Target, a HEPN domain-containing protein from Bacillota: MVDSKKIEDWFNMAKKDFNGAKILYEHGGDYYLICFHCQQAIEKYLKGYLISKTGVINEGHSLVKLCKEAQKYNENFKNFLKDCALVNSYYIETRYPAEEPLYVEEEEVLECMRITEEIMNFIDKLVQEKN

Starting design, a 70-residue minibinder: GKARQRQIDGEADVFLAEMRQVLAYGTREEKENAFVDVFYFLAKHEADMSEAKQEETVRVLRALREAIAQ

Predicted starting complex, target first:
């Protein structure tokens, strides 16, 4: 039996990250920062989902690793692996700064936000259907 | 320790050689799959790899991202 409040806390923090990304976009905020918040939202949603399945917190910032772990419990997560890798790129730049900064175009921001919303909606449906 | 790091760096050498073959000669789908695989490898082994090997791995990752974007 897993603690539903702990799971809800992860989802709520993820929603704050995604809401922050949306507000930044609407107000001409930094594109890199928007994509970073998208990465954070997905990370937290995957962690919350995995707590619901395993009862333990999966640590780390690799969306790909988290998504592969989630795939063990629902095979449809394989459809998000490439999306997770794309969004994960913005976290990599915080850990391994390149000599030239990553330039982020609006097209990339919109794709990150679309991916984030799609994954969050998918997980919401899984958690709802499980109950 | 240094023995574990040497082992994992050696595994990374073999893995990255394969990823470089995909980067040079792979189809778009193969490059996309490699992009995912490099992220997974980095996540799994990062703490055990030397800093130099971590940086080499990230360079391959960036090259795959660039190739897929074209």
């Amino acid at each position: 039996m897993v603690d539903s409040k702990k799971i809800e806390d992860w989802f709520n923090m993820a929603k704050k990250d995604f809401n922050g990304a949306k507000i930044l976009y609407e107000h001409g905020g930094d594109y890199y920062l928007i994509c970073f918040h998208c990465q954070q939202a997905i990370e937290k949603y995957l962690k919350g989902y995995l707590i619901s399945k395993t009862g333990v917190i999966n640590e780390g910032h690799s969306l790909v690793k988290l998504c592969k772990e989630a795939q063990k419990y629902n095979e449809n997560f394989k459809n998000f692996l490439k999306d997770c890798a794309l969004v994960n790129s913005y976290y990599i730049e915080t850990r391994y700064p390149a000599e030239e900064p990553l330039y982020v175009e609006e097209e990339e921001v919109l794709e990150c936000m679309r991916i984030t919303e799609e994954i969050m909606n998918f997980i919401d449906k899984l958690v709802q259907e499980k109950n | 320790g240094k023995a574990r790091q040497r082992q994992i760096d050696g595994e990374a050498d073999v893995f990255l050689a394969e990823m470089r073959q995909v980067l040079a000669y792979g189809t778009r789908e193969e490059k996309e799959n490699a992009f995912v695989d490099v992220f997974y490898f980095l996540a799994k082994h990062e703490a055990d790899m030397s800093e130099a090997k971590q940086e080499e791995t990230v360079r391959v990752l960036r090259a795959l991202r660039e190739a897929i974007a074209q």

The site is a mostly helical surface of the target with a loop at one side. The helices present nonpolar residues (V64, L81, A85, L86, I92) among polar and charged ones (K65, K68, K82, N88, S89, E93), and the loop carries Y96, P97 and A98. The binder lays its helix 2 across the region around target A85, while its helix 3 meets target I92, E93 and the loop.

All structures and effects on binding described here are computed by a model, not measured. Each variant is made from, and compared with, the best design so far, called the baseline.

## Variant 1: L61->W

The substitution L61->W, in binder helix 3, is predicted to weaken binding. The leucine rests against target I92, whereas with tryptophan the binder cannot be placed reliably. Both residues are hydrophobic, so the likely difficulty is fitting the much larger indole ring. L61 stays.

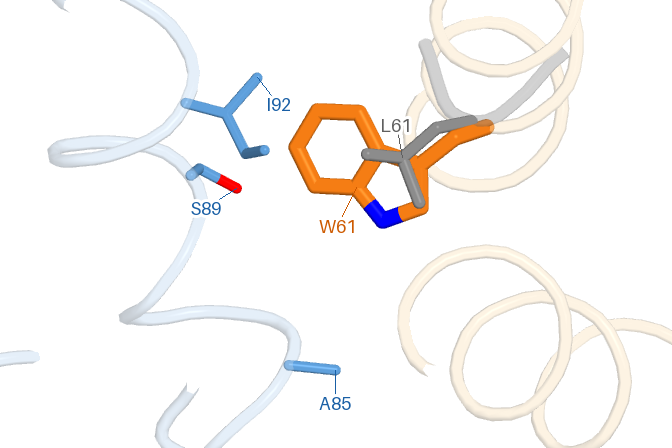
L61->W near target A85, S89 and I92, with the old side chain in gray, the new one in orange and target residues in blue. Here and below, any dashes link polar atoms that lie close in one sampled model; the text counts only contacts that most of the models share.

## Variant 2: E46->F

In helix 2, E46->F is expected to hurt. The glutamate lies against target Y96 and hydrogen-bonds to it. Phenylalanine could in principle stack with a tyrosine, but it cannot make that bond, which may be the cost. The modelled complex is uncertain, and the baseline stands.

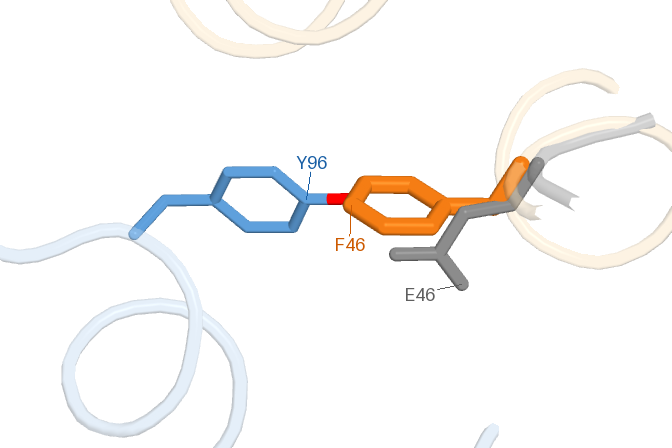
E46->F beside target Y96, with the variant overlaid on the baseline's pose.

## Variant 3: E46->K

Reversing the charge at the same position, E46->K, is predicted to be deleterious. No dependable binding geometry emerges. Unlike glutamate, lysine cannot accept a hydrogen bond from target Y96, and it might also be repelled by nearby target R95. E46 is retained.

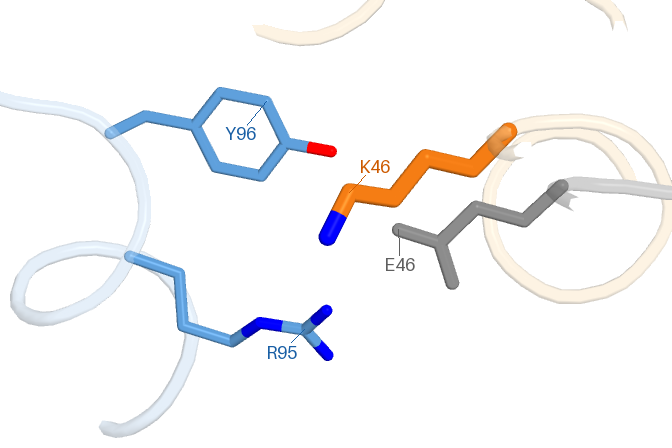
E46->K with target R95 and Y96.

## Variant 4: V36->R and A43->N

Together, V36->R and A43->N in helix 2 are predicted to weaken binding. In the baseline, V36 sits against target L81 and K82, and A43 against target K65. Larger, polar side chains may suit these spots poorly, but the variant's placement is unreliable and the two effects cannot be separated. Neither substitution is kept.

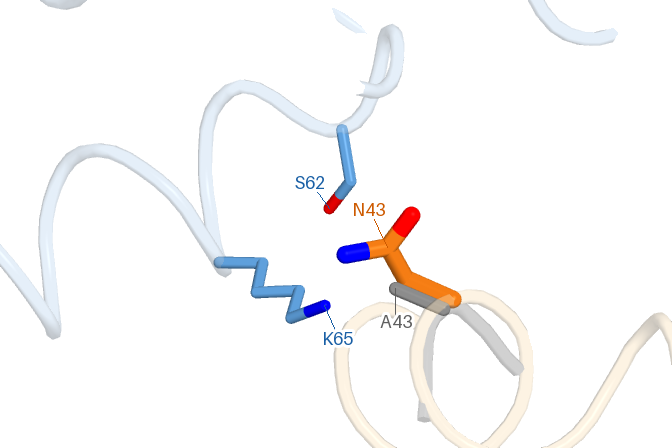
A43->N near target S62 and K65, with the variant overlaid on the baseline's pose.

## Variant 5: F35->I

F35->I, in helix 2, is predicted to be neutral. The phenyl ring leans on target A85, which isoleucine only grazes, and binder L61 also loses its contact with target I92. These losses do not show in the outcome, suggesting that another hydrophobic side chain can serve here. The baseline keeps F35.

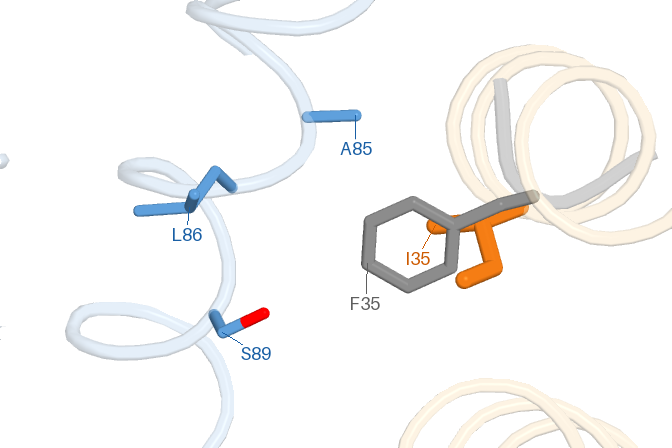
F35->I beside target A85, L86 and S89.

## Variant 6: E46->L

The model expects E46->L to hurt, and gives no trustworthy arrangement for the complex. Leucine is close to glutamate in size but cannot hydrogen-bond to target Y96. With aromatic, positive and aliphatic replacements all faring worse, the carboxylate itself seems to matter, and E46 remains.

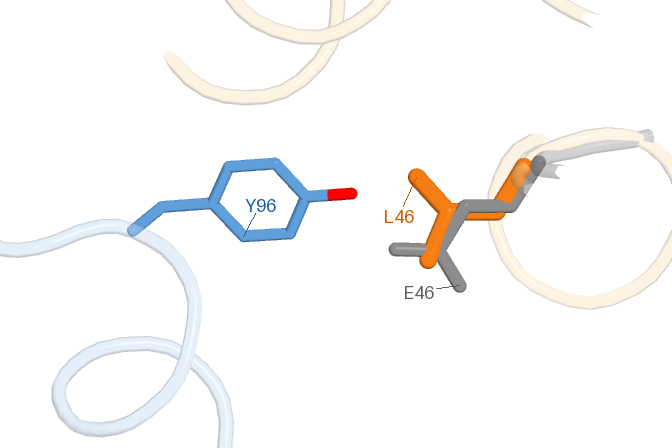
E46->L next to target Y96, with the variant superimposed on the baseline's pose.

## Variant 7: F39->Y

Adding a hydroxyl through F39->Y is predicted to weaken binding. F39 projects from helix 2 into a patch formed by target V64, A85, N88 and I92. The tyrosine's contacts are uncertain, but so enclosed a position may have no room for a longer aromatic side chain. The variant is set aside.

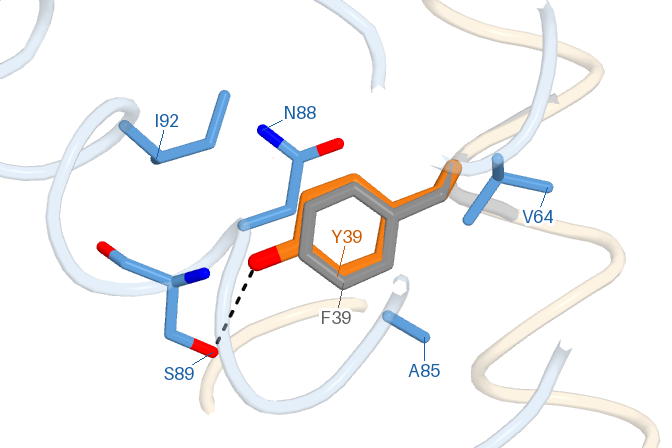
F39->Y among target V64, A85, N88, S89 and I92.

## Variant 8: E32->G

E32->G, in helix 2, is expected to leave binding about the same. Glycine gives up the glutamate's salt bridge and packing with target K82. Meanwhile, binder F35, Y40 and V58 gain contacts with target L86, V64 and I92, respectively. These may compensate, or the salt bridge may be worth little, as is common on protein surfaces. E32 stays.

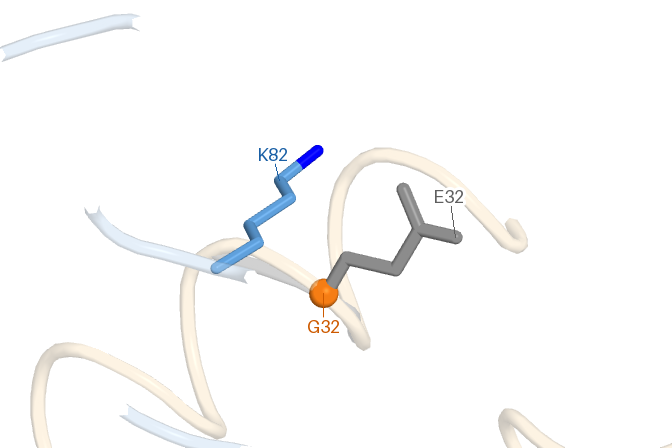
E32->G beside target K82.

## Variant 9: Y40->F

Removing a hydroxyl from helix 2 with Y40->F is predicted to be deleterious. Y40 lies along target K65 and K68, while the phenylalanine variant has no well-defined placement. The baseline shows no hydrogen bond from this hydroxyl to the target, so the contacts do not explain the result. Y40 is retained.

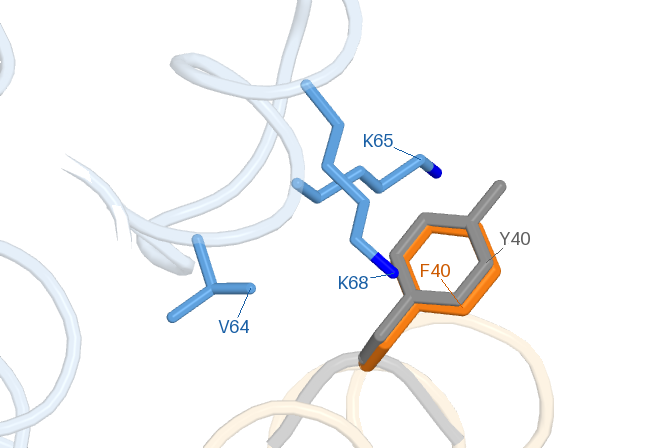
Y40->F with target V64, K65 and K68.

## Variant 10: V36->N

V36->N is expected to hurt. Valine offers a compact nonpolar surface to target L81 and K82, and with asparagine the binding mode becomes uncertain. An amide here would probably have to shed water without finding good hydrogen-bond partners. The baseline is unchanged.

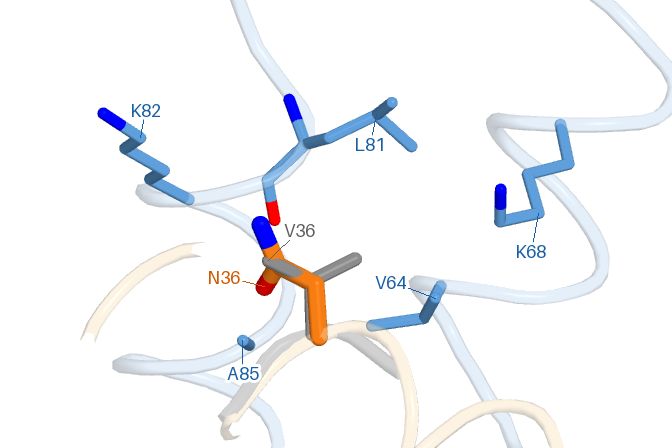
V36->N near target V64, K68, L81, K82 and A85, with the variant overlaid on the baseline's pose.

## Variant 11: F39->V

F39->V is predicted to strengthen binding greatly. Valine still touches target V64, A85 and N88, though it no longer reaches I92. Nearby, binder F35 gains contacts with target L86 and S89, and binder Y40 with target V64. There are losses too: binder A43 leaves target K65, and binder R62 loses its hold on target A98 and the Y96 backbone.

A plausible reading is that an aromatic ring crowds this position and that removing it lets helix 2 settle, which also fits the tyrosine result. This variant becomes the baseline.

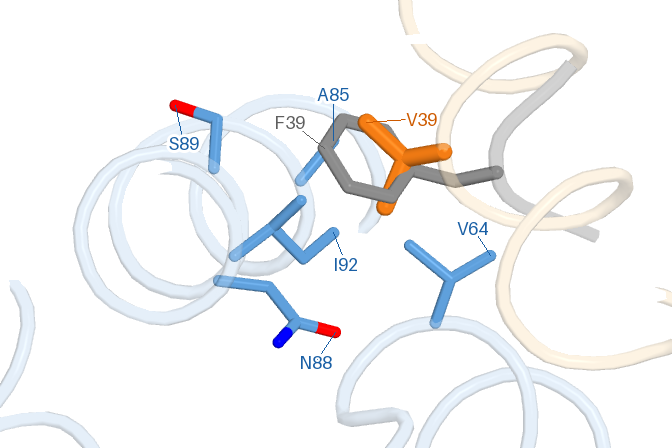
F39->V among target V64, A85, N88, S89 and I92.

## Variant 12: F35->Q and A43->I

Combining F35->Q with A43->I is predicted to be strongly deleterious. F35 now covers target A85, L86 and S89, while A43 only brushes target S62. The variant cannot be positioned with confidence. Lost hydrophobic packing at 35, added bulk at 43, or both could be responsible, and neither substitution goes forward.

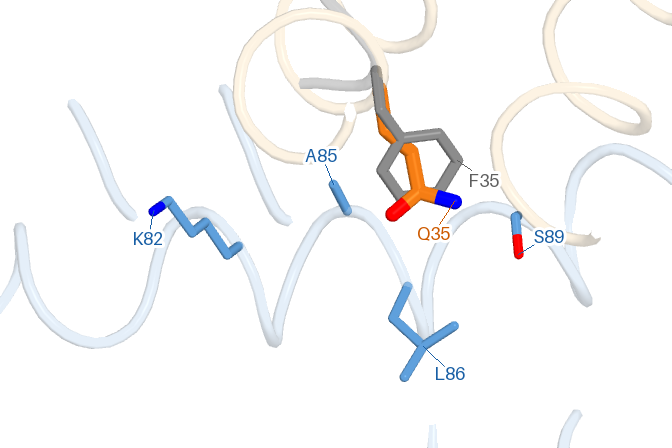
F35->Q near target K82, A85, L86 and S89.

## Variant 13: R65->K

In helix 3, R65->K is predicted to be beneficial. The baseline's arginine touches target L86 and Y90, hydrogen-bonds to S89 and forms a salt bridge with E93. Lysine preserves both polar interactions and lies against S89 and Y90. In addition, binder R62 gains hydrogen bonds to the target backbone at E93, Y96 and P97, so the slimmer lysine may act partly by letting its neighbour engage the loop. K65 joins V39 in the baseline.

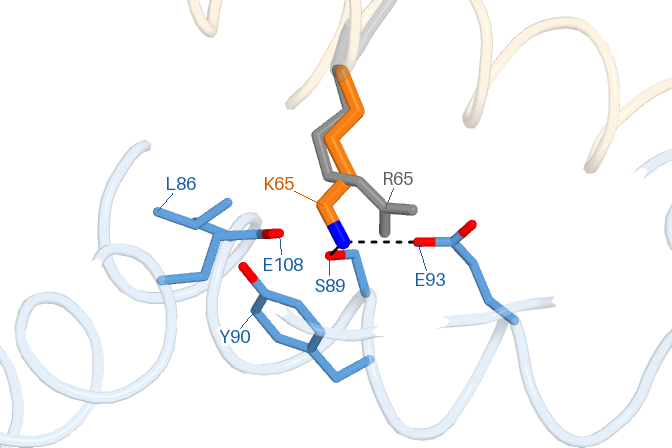
R65->K with target L86, S89, Y90, E93 and E108.

## Variant 14: R62->V

R62->V, also in helix 3, is expected to hurt severely. Besides its backbone hydrogen bonds, the arginine makes a salt bridge with target E93 and rests against E93 and A98. Valine retains only the packing with E93. Elsewhere, binder V39 reaches target I92, and binder K65 loses its packing against target S89. The loss of arginine's reach, charge and hydrogen-bond donors probably dominates. R62 stays.

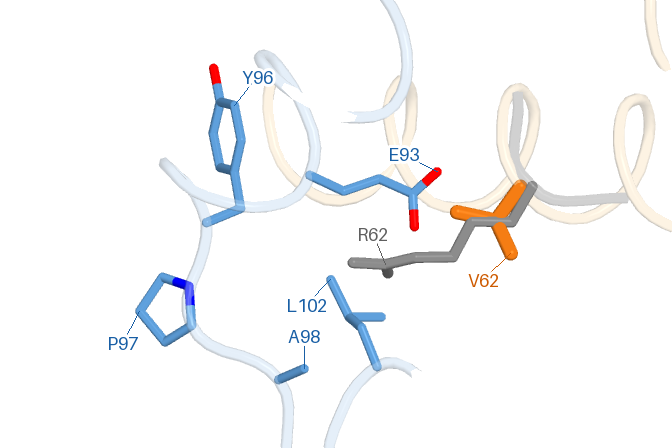
R62->V beside target E93, Y96, P97, A98 and L102.

## Variant 15: V39->Q and E51->R

The pair V39->Q and E51->R is predicted to strengthen binding. Where valine simply touches target V64, A85 and N88, glutamine hydrogen-bonds to N88 and the A85 backbone while fitting against A85 and I92. In helix 3, E51 has no consistent target partner, but R51 lies against target Y96.

Binder E46 and V58 gain packing with target Y96 and I92, respectively. In exchange, binder F35 loses target S89, V36 loses target A85, and R62 loses its bond to the target E93 backbone. Flexible glutamine may satisfy polar groups without the crowding of a ring, but neither substitution is tested alone, so the credit cannot be divided. Both enter the baseline.

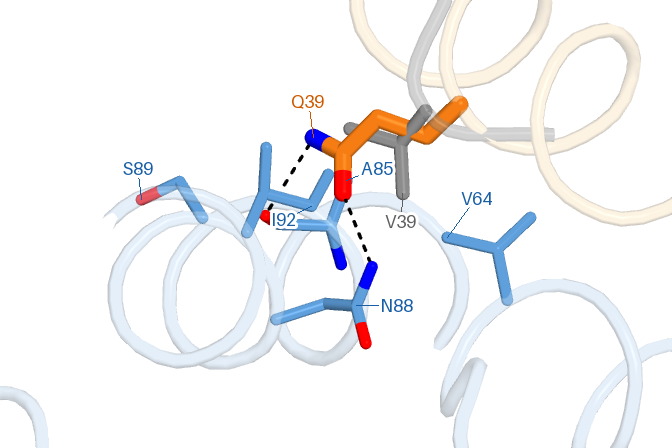
V39->Q among target V64, A85, N88, S89 and I92.

## Variant 16: F35->K

On its own, F35->K is predicted to weaken binding sharply. The phenyl ring covers target A85 and L86, and with lysine there is no reliable model of the complex. A charge on this nonpolar patch, close to target K82, is likely to be costly. F35 is kept.

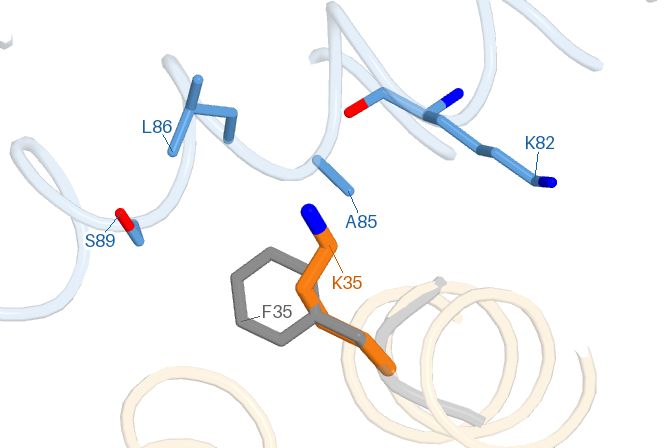
F35->K near target K82, A85, L86 and S89, with the variant superimposed on the baseline's pose.

## Variant 17: F35->Y and K65->H

Made together, F35->Y and K65->H are expected to hurt. Tyrosine keeps the contact with target A85 but loses L86. Histidine only skims target L86 and S89, whereas lysine hydrogen-bonds to S89. Either loss could account for the outcome, and the baseline stands.

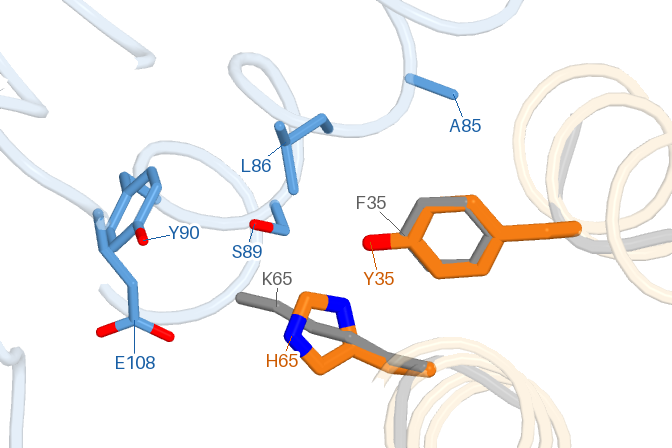
F35->Y and K65->H with target A85, L86, S89, Y90 and E108.

## Variant 18: R62->L and K65->M

R62->L with K65->M is predicted to be highly deleterious. Leucine touches target L102 in place of arginine's salt bridge to E93, hydrogen bond to the Y96 backbone and contact with A98. Methionine meets target S89 without lysine's hydrogen bond. Variant 14 suggests that losing R62 could explain much of the drop, though M65 may contribute. Neither is adopted.

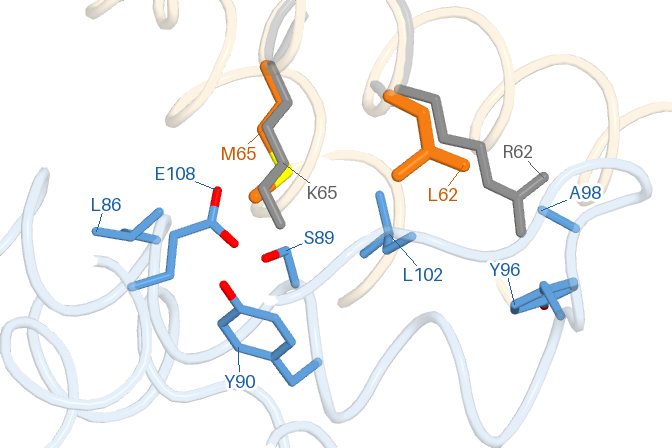
R62->L and K65->M with target L86, S89, Y90, Y96, A98, L102 and E108.

## The final design

The best design overall is variant 15, which is predicted to bind far better than the start. Relative to the starting sequence, it carries F39->Q, E51->R and R65->K, and its interface is modelled with confidence.

Final sequence: GKARQRQIDGEADVFLAEMRQVLAYGTREEKENAFVDVQYFLAKHEADMSRAKQEETVRVLRALKEAIAQ

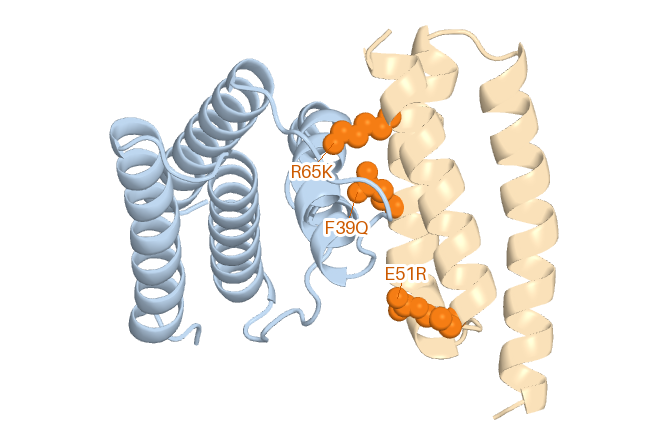
The whole final complex, with the target in pale blue, the binder in pale orange and side chains that differ from the start as orange spheres.

## What this target wants from a binder

Along binder helix 2, the predictions favor hydrophobic side chains at 35 and 36: phenylalanine over target A85 and L86, and valine against target L81 and K82. Position 39 does better without an aromatic ring. Valine works well there, and the best design uses glutamine to hydrogen-bond with target N88 and the A85 backbone. Tyrosine is preferred to phenylalanine at 40, while the salt bridge from binder E32 appears dispensable.

Around target Y96, the predictions favor glutamate at 46, which in the final design also pairs with target R95. Binder R51, Q54 and V58 help enclose that tyrosine, although their separate contributions are untested. Helix 3 is best served by arginine at 62, linking target E93 to the loop backbone, and lysine at 65, reaching target S89.

The choices to avoid, by these predictions, are bulky rings at 39 or 61, lysine at 35, asparagine at 36, and any trade of the polar interactions at 46 or 62 for hydrophobic packing alone.